Minibinder design against an ester cyclase

The target is an ester cyclase from a Chloroflexota bacterium.

Target sequence: MADSKQMARQSIDSFNRGALDEWAKTVADDAELVTPMAGTIKGREAIKGYFQQMRQTFPDAHIDVHDVIAEGNTVVVEYTFTGTHKGPMRTATGDTIPPTNKTLSGPALDIGVMDDKGQLKSLHQYFDTARGLQQLGLMPAPAVTSRA

Starting binder sequence: PPSEALLKAAKKQAIEIVDRAFGLLDRNGSGSKSSDEFKEAVKDAIRSSNSAEEFARSIERLREKFKGKVSKVLRKIIDSLARFFKFLFLALES

This is the structural model for those sequences.
């Protein structure tokens, strides 16, 4: 088994450089992504497309890694995601929101499973979408009652 | 109130992280009764905590109680979860 920690760091580095073709080569053909933004996405090409759309929405998307924990073929990555909403964002209903030019930053945790070739076979992402939308001004903060 | 709903959703995600991490790592080579006991205690701490500080204290107690009884990797993952959960609490308050 390849060094899963090293492979995860290399994959994240290629993502941070915007080298999504290089990043996609670290993903197994039959990989599965589970993410709060889109549910389950299956297959290397569909997963690449998801991250291409994210890069279009956040051209400066960056993952700041705080820890990488690995054993066997399982890896856990603790990080902060940061991006500036400078491109169009597609909603769950298929609508497109124009860029707000606001920055979103928040903690996230990934649980990945590598195959025997060191390619990502499964990736589950965990992060708070509601807080992200609030940061972009696309979701109101909890109302403060203004009463006498 | 919206804050309670967001906290409940954050706790649900934290429990999912615990279930998946332990399920993958127990399958890879352990499956000990101590690992199962630690997992359930962490989930109970998530459910019962009302603040990031309360959760962190609970996790510190559990880490000490289970020192030498569960793998270092599982304990490190729970440390990462505690930091992640702390950020979720702080984000909900801002």
């Amino acid at each position: 088994m390849a060094d899963s920690k090293q492979m995860a760091r290399q994959s994240i580095d290629s993502f941070n450089r915007g080298a999504l073709d290089e990043w996609a080569k670290t993903v197994a053909d039959d990989a599965e992504l589970v993410t709060p933004m889109a549910g389950t996405i299956k297959g290397r090409e569909a997963i690449k497309g998801y991250f291409q759309q994210m890069r279009q929405t956040f051209p400066d998307a960056h993952i700041d890694v705080h820890d990488v924990i690995a054993e066997g073929n399982t890896v856990v990555v603790e990080y902060t995601f940061t991006g500036t909403h400078k491109g169009p964002m597609r909603t769950a209903t298929g609508d497109t929101i124009p860029p707000t030019n606001k920055t979103l930053s928040g903690p996230a945790l990934d649980i990945g499973v590598m195959d025997d070739k060191g390619q990502l076979k499964s990736l589950h992402q965990y992060f708070d979408t509601a807080r992200g939308l609030q940061q972009l001004g696309l979701m109101p903060a909890p109302a403060v009652t203004s009463r006498a | 109130p919206p804050s309670e709903a967001l906290l409940k959703a954050a706790k649900k995600q934290a429990i999912e992280i615990v279930d998946r991490a332990f399920g993958l790592l127990d399958r890879n080579g352990s499956g000990s009764k101590s690992s199962d006991e630690f997992k359930e205690a962490v989930k109970d701490a998530i459910r019962s905590s009302n603040s990031a500080e309360e959760f962190a204290r609970s996790i510190e107690r559990l880490r000490e109680k289970f020192k030498g009884k569960v793998s270092k990797v599982l304990r490190k993952i729970i440390d990462s979860l505690a930091r992640f959960f702390k950020f979720l609490f702080l984000a909900l308050e801002s």

All structures and binding effects here are computed predictions that await experimental testing.

Step 1. Q13L + V73Y + S80Y is predicted to bind far worse than the starting design, which remains the reference. On the binder's first helix, Leu13 cannot make glutamine's hydrogen bond to the backbone of target Phe127. On its fourth helix, Tyr73 touches more of the target than valine does, but Tyr80 loses serine's hydrogen bond to target Glu78. The lost bonds may outweigh the added contact.

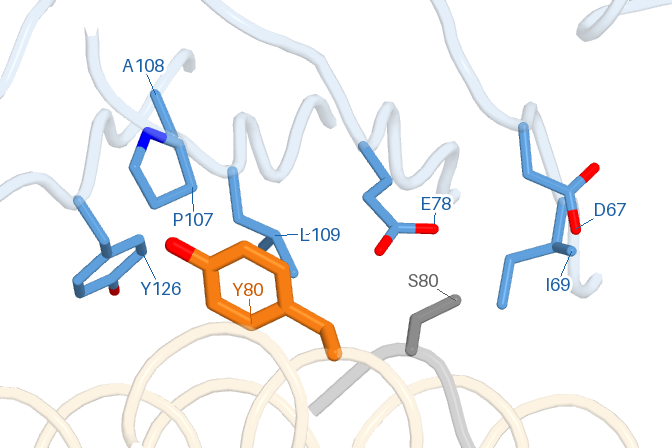
S80Y is shown with the old side chain in gray, the new in orange, and target residues including Glu78 and Leu109 in blue. Throughout, dashed lines are the polar contacts of just the one model drawn; a bond that most other predictions lack is treated as absent in the text.

Step 2. N28H + I77F + R83Q ranks far worse than the reference. Binder His28 loses asparagine's hydrogen bond to target Thr74, and binder Phe77 moves from target Ile69 and Val76 to Leu109, Ile111 and Tyr126 as the pose shifts. The binder's neutral Gln83 cannot keep arginine's salt bridges to target Asp67 and Glu78, plausibly part of the cost.

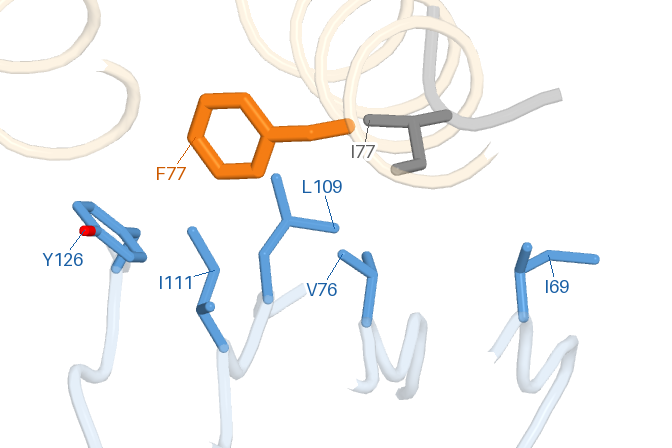
I77F is shown with target Ile69, Val76, Leu109, Ile111 and Tyr126.

Step 3. For Q13P + F84Y + S94T, the predicted effect is strongly negative. Proline, which tends to disrupt helices, leaves binder position 13 without a lasting contact. In a shifted pose, binder Tyr84 meets target Phe127 and Asp128, giving up phenylalanine's contacts with target Pro107, Ala108 and Tyr126. The binder's terminal Thr94 only grazes the target's tail.

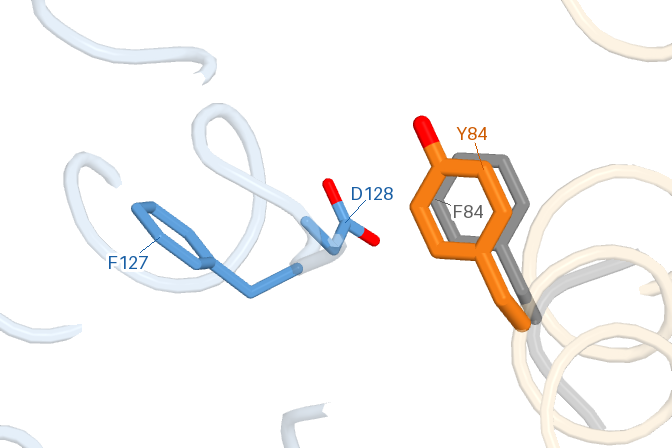
F84Y appears beside target Phe127 and Asp128, with the old binder laid onto the new pose.

Step 4. P2W + F84M + E93Y scores below the reference. Binder positions 2 and 93 make no stable contact before or after. Flexible binder Met84 keeps target Ala108 and Tyr126 and adds Leu109, but loses Pro107 and Phe127. The pose also moves, rearranging the contacts of binder Gln13 and Arg20, so the cause is hard to locate.

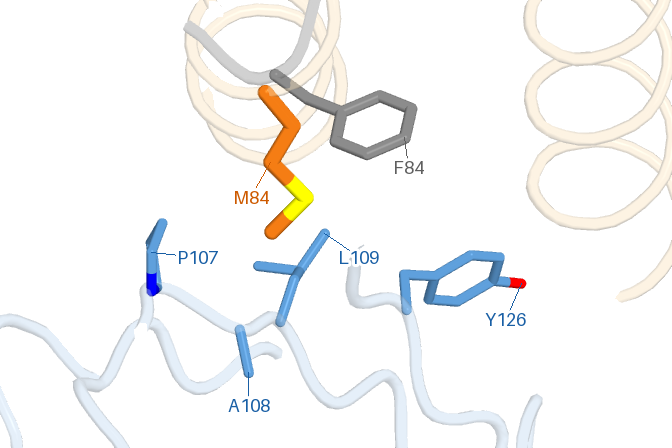
F84M appears among target Pro107, Ala108, Leu109 and Tyr126, with the old binder overlaid on the new pose.

Step 5. K76A + F87L + E93Q ranks far worse. Binder Ala76 still touches target Ile69, binder Leu87 still touches target Pro107, and binder position 93 stays out of the interface. These unchanged partners explain little, although the smaller side chains may support the pose less well: it shifts, and binder Gln13 loses its hydrogen bond.

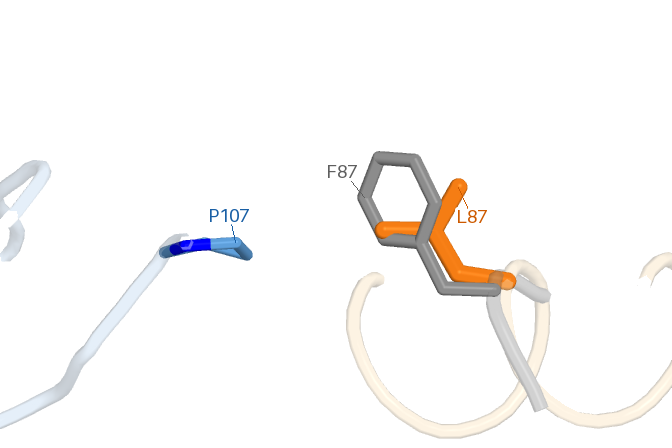
F87L is drawn with target Pro107, the old binder superimposed on the new pose.

Step 6. N28Q + I77V + S80A is predicted to bind worse. Binder Val77 rests against target Val76 and Ile111, and binder Ala80 against target Glu78 and Leu109, in an altered pose. The swaps at 28 and 80 give up hydrogen bonds to target Thr74 and Glu78, respectively, which the new nonpolar contacts may not repay.

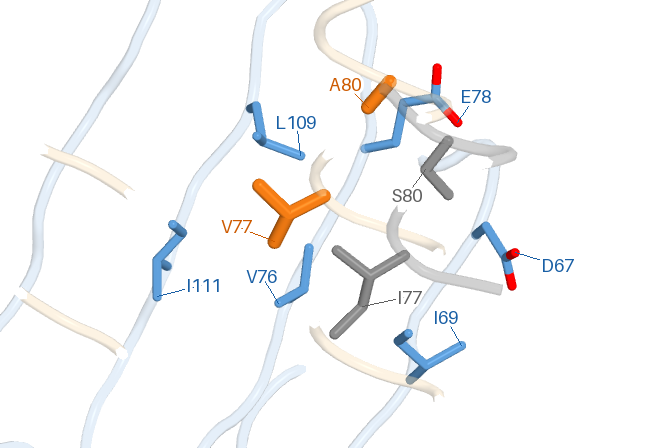
I77V + S80A is shown with target residues including Val76, Glu78, Leu109 and Ile111.

Step 7. L24V + F84Y + F87I scores far below the reference. As the binder moves, its Val24 exchanges target Thr74 and Val113 for His124, its Tyr84 contacts only target Asp128, and its Ile87 loses target Pro107. Withdrawal of both 84 and 87 from the nonpolar patch around that proline is a likely contributor.

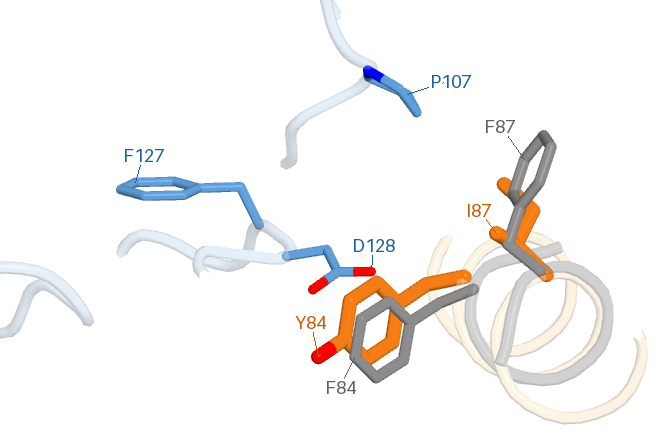
F84Y + F87I appears with target Pro107, Phe127 and Asp128, the old binder laid onto the new pose.

Step 8. N28H + I77W + S80Y has a large negative predicted effect. Binder Tyr80 forms hydrogen bonds to the backbones of target Pro107 and Tyr126, but leaves Glu78. Binder Trp77 trades target Ile69 and Val76 for Ile111, and binder His28 lacks the bond to target Thr74. Two bulky rings a helical turn apart may force the accompanying change of pose.

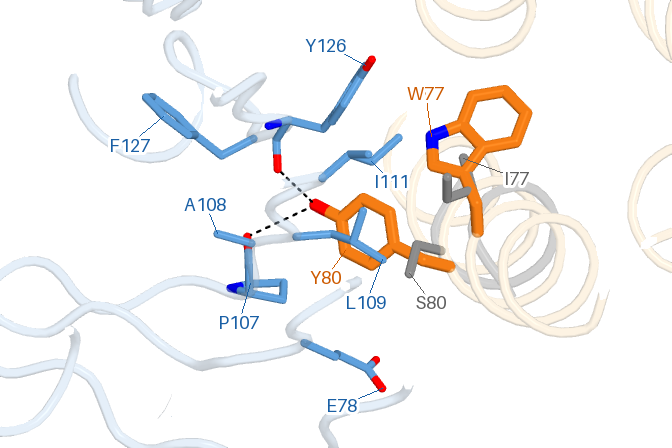
S80Y + I77W appears with target Glu78, Pro107, Ile111 and Tyr126, the old binder overlaid on the new pose.

Step 9. P2E + I17N + F84I is predicted to bind better and becomes the reference. Binder Ile84 keeps all of phenylalanine's partners and adds target Leu109, suggesting that a branched hydrophobic side chain suits this patch. Binder Asn17 keeps target Tyr126 but not Leu109, while binder Glu2 brushes target Ala143. In the shifted pose, binder Arg20 reaches target Val34 and hydrogen-bonds to target His124 and the Gln125 backbone, while binder Gln13 loses its original contacts. Those rearrangements also occur in steps 2 and 4, so they alone cannot explain the gain.

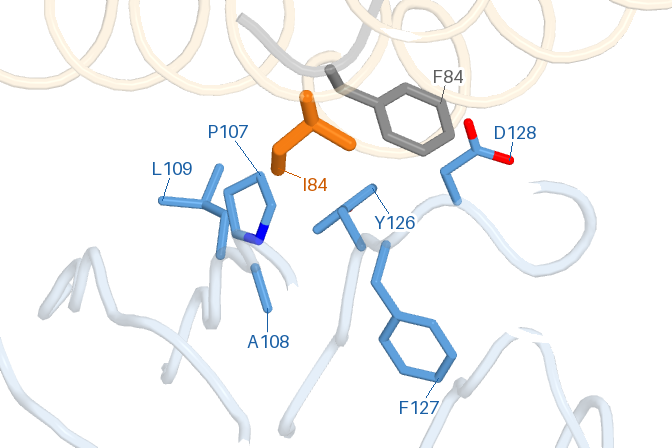
F84I sits among target Pro107, Ala108, Leu109, Tyr126 and Phe127, with the old binder laid onto the new pose.

Step 10. E2D + R20Y + S80Q ranks far worse than the new reference. No reliable pose emerges, so the new contacts are unknown. The swaps replace binder Arg20, with its bonds to target His124 and Gln125, and binder Ser80, with its bond to target Glu78. Disturbing polar anchors on both helices at once may be too costly.

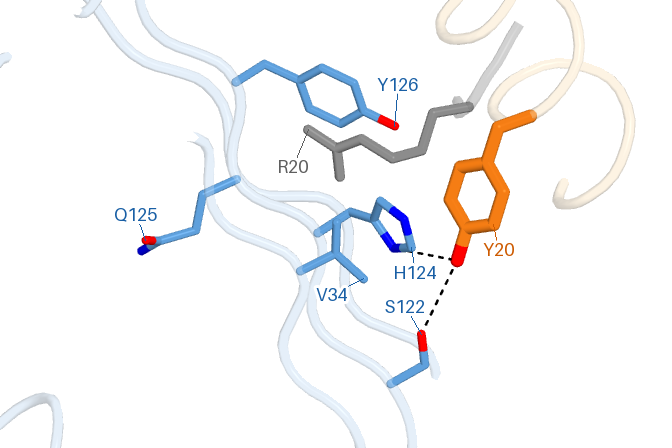
R20Y is shown with target Val34, Ser122, His124, Gln125 and Tyr126.

Step 11. Q13L + R83L + L88Y scores about level with the reference and is not kept. Binder Leu83 trades a salt bridge with target Glu78 for nonpolar contact with Pro107. Binder Tyr88 meets target Asp128 more fully, while binder position 13 loses a faint contact with target Thr129. Gains and losses may cancel.

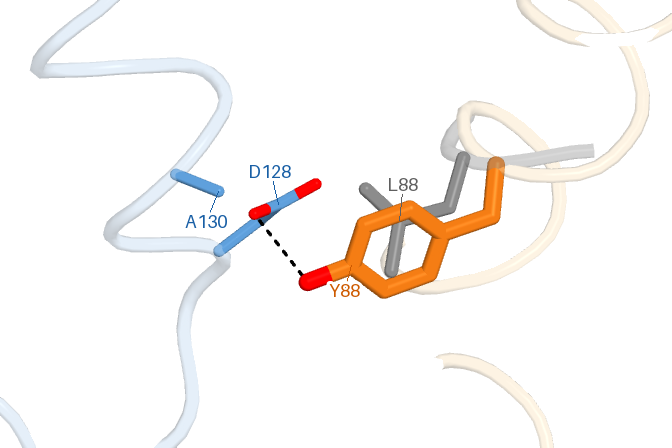
L88Y is drawn beside target Asp128 and Ala130.

Step 12. With L6V + I77L + A91T, the design is predicted to bind far worse. The shorter binder Val6 loses target Pro142, and binder Thr91 only skims target Arg131. Binder Leu77 loses target Val76 and scarcely reaches Leu109 and Ile111, hinting that shape matters here as well as hydrophobicity. Binder Asn28 also loses a hydrogen bond to target Asn73.

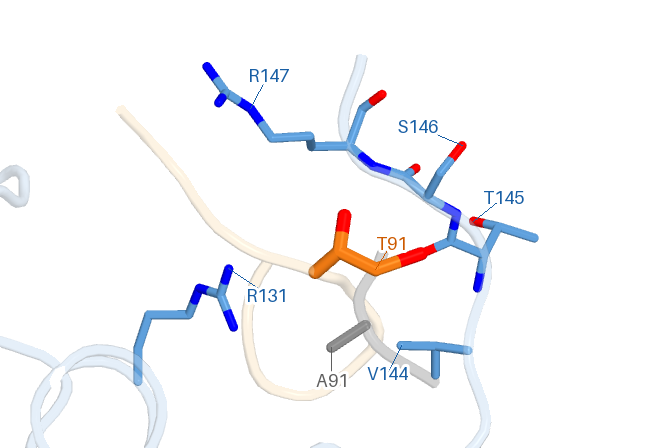
A91T is shown with target Arg131 and Val144 through Arg147.

Step 13. A9I + I84R + F87V scores above the reference and replaces it. Binder Arg84 touches fewer residues than isoleucine, but stays against target Pro107 and Tyr126 and hydrogen-bonds to the latter's backbone. Arginine's nonpolar stem and polar tip could serve both roles. Binder Ile9 has no lasting target contact and binder Val87 loses target Arg131, so their contacts offer no reason for the gain.

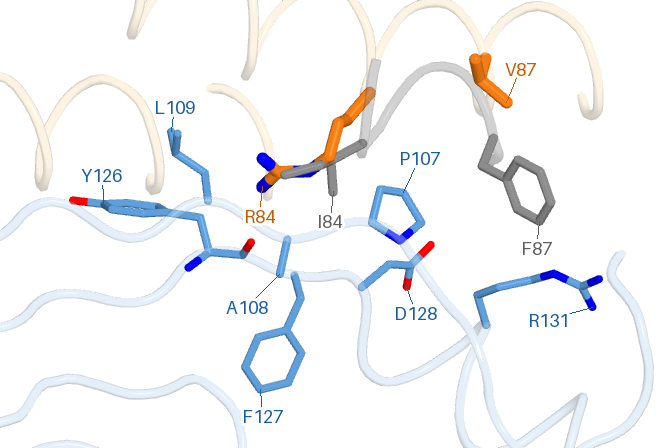
I84R + F87V is shown with target residues including Pro107, Tyr126 and Arg131.

Step 14. The predicted effect of N17M + R20M + R27N is strongly negative. Binder Met17 keeps target Tyr126, but binder Met20 retains only target Val34, losing arginine's hydrogen bonds and its contacts with the target's His124 and Tyr126. Binder Asn27 drops a salt bridge to target Glu32. Removing the two arginines probably accounts for much of the decline.

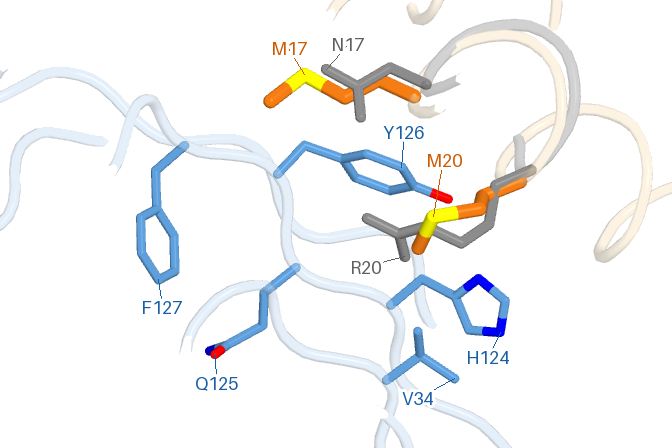
R20M + N17M is drawn with target Val34, His124, Gln125, Tyr126 and Phe127.

Step 15. R84I + L88A + A91D ranks better and becomes the reference. Restored binder Ile84 gives up the backbone bond but regains target Ala108 and Phe127. Binder Asp91 forms a salt bridge with target Arg131, where alanine has no stable partner, and the small binder Ala88 may leave room for this pairing. Binder Gln13 gains hydrogen bonds to target Thr129, and binder Leu6 moves from target Pro142 to Met139. No single swap can take the credit.

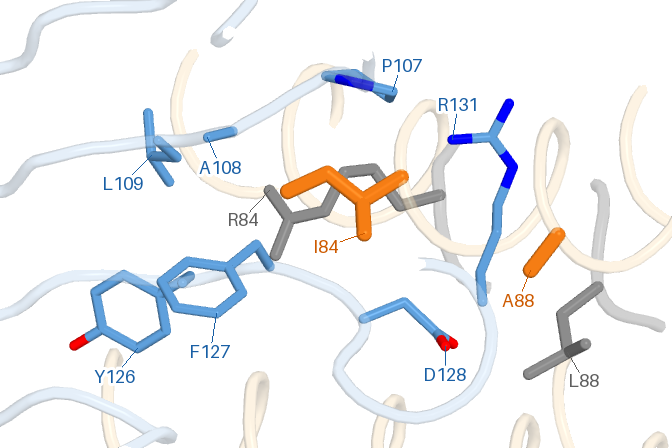
R84I + L88A is shown with target Pro107, Ala108, Tyr126, Phe127, Asp128 and Arg131.

Step 16. L24F + R47N + V73L scores below the reference, which stands. Binder Phe24 adds target Ser122 to leucine's partners, and binder Leu73 adds target Thr74 and Val76, plus a backbone hydrogen bond to target Glu71. Binder position 47 stays out of contact. However, binder Leu6 and Gln13 lose target Met139 and Thr129, so extra bulk at one end of the interface may loosen the other.

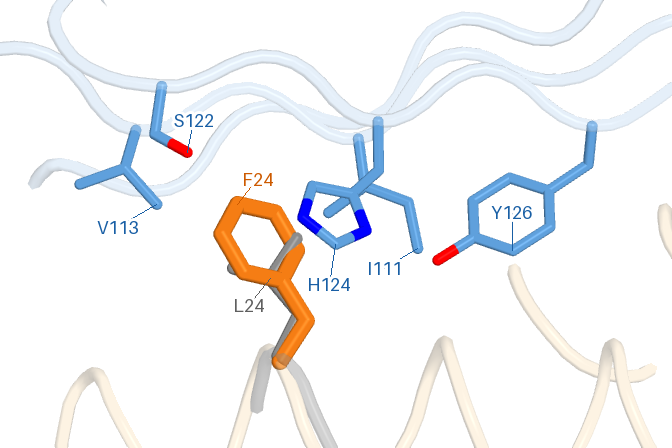
L24F is drawn with target Ile111, Val113, Ser122, His124 and Tyr126.

The best design comes from step 15 and carries P2E + A9I + I17N + F84I + F87V + L88A + A91D. It ranks far better than the start, and its interface is predicted with confidence.

Final binder sequence: PESEALLKIAKKQAIENVDRAFGLLDRNGSGSKSSDEFKEAVKDAIRSSNSAEEFARSIERLREKFKGKVSKVLRKIIDSLARIFKVAFLDLES

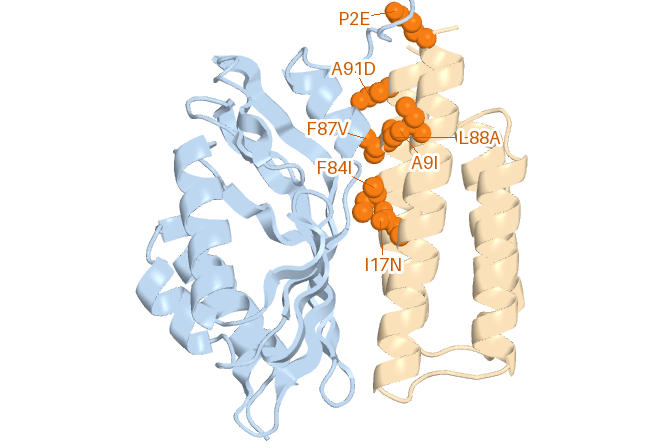
The final complex shows the target in pale blue and the binder in pale orange, with side chains that differ from the start as orange spheres.

The predictions favor a hydrophobic center presented by the binder's first and fourth helices. Binder Leu24 covers target Ile111, Val113 and His124, binder Ile77 meets target Val76 and Ile111, and binder Leu81 meets target Leu109 and Tyr126. Binder position 84 does best reaching both target Pro107 and Tyr126, as isoleucine and arginine each do in improved designs.

Around that center, they favor matched polar partners: binder Arg20 for target His124 and the Gln125 backbone, binder Asn28 for target Asn73 and Thr74, and binder Gln13 for target Thr129. The binder's small Ser80 and positive Lys76 and Arg83 face the target's acidic patch at Asp67 and Glu78, while binder Asp91 pairs with target Arg131.

The predictions disfavor designs that replace binder Arg20, Leu24, Asn28, Ile77 or Ser80, or put tyrosine at 84 or proline at 13. Because every step combines swaps, these are patterns across designs rather than isolated effects of single residues.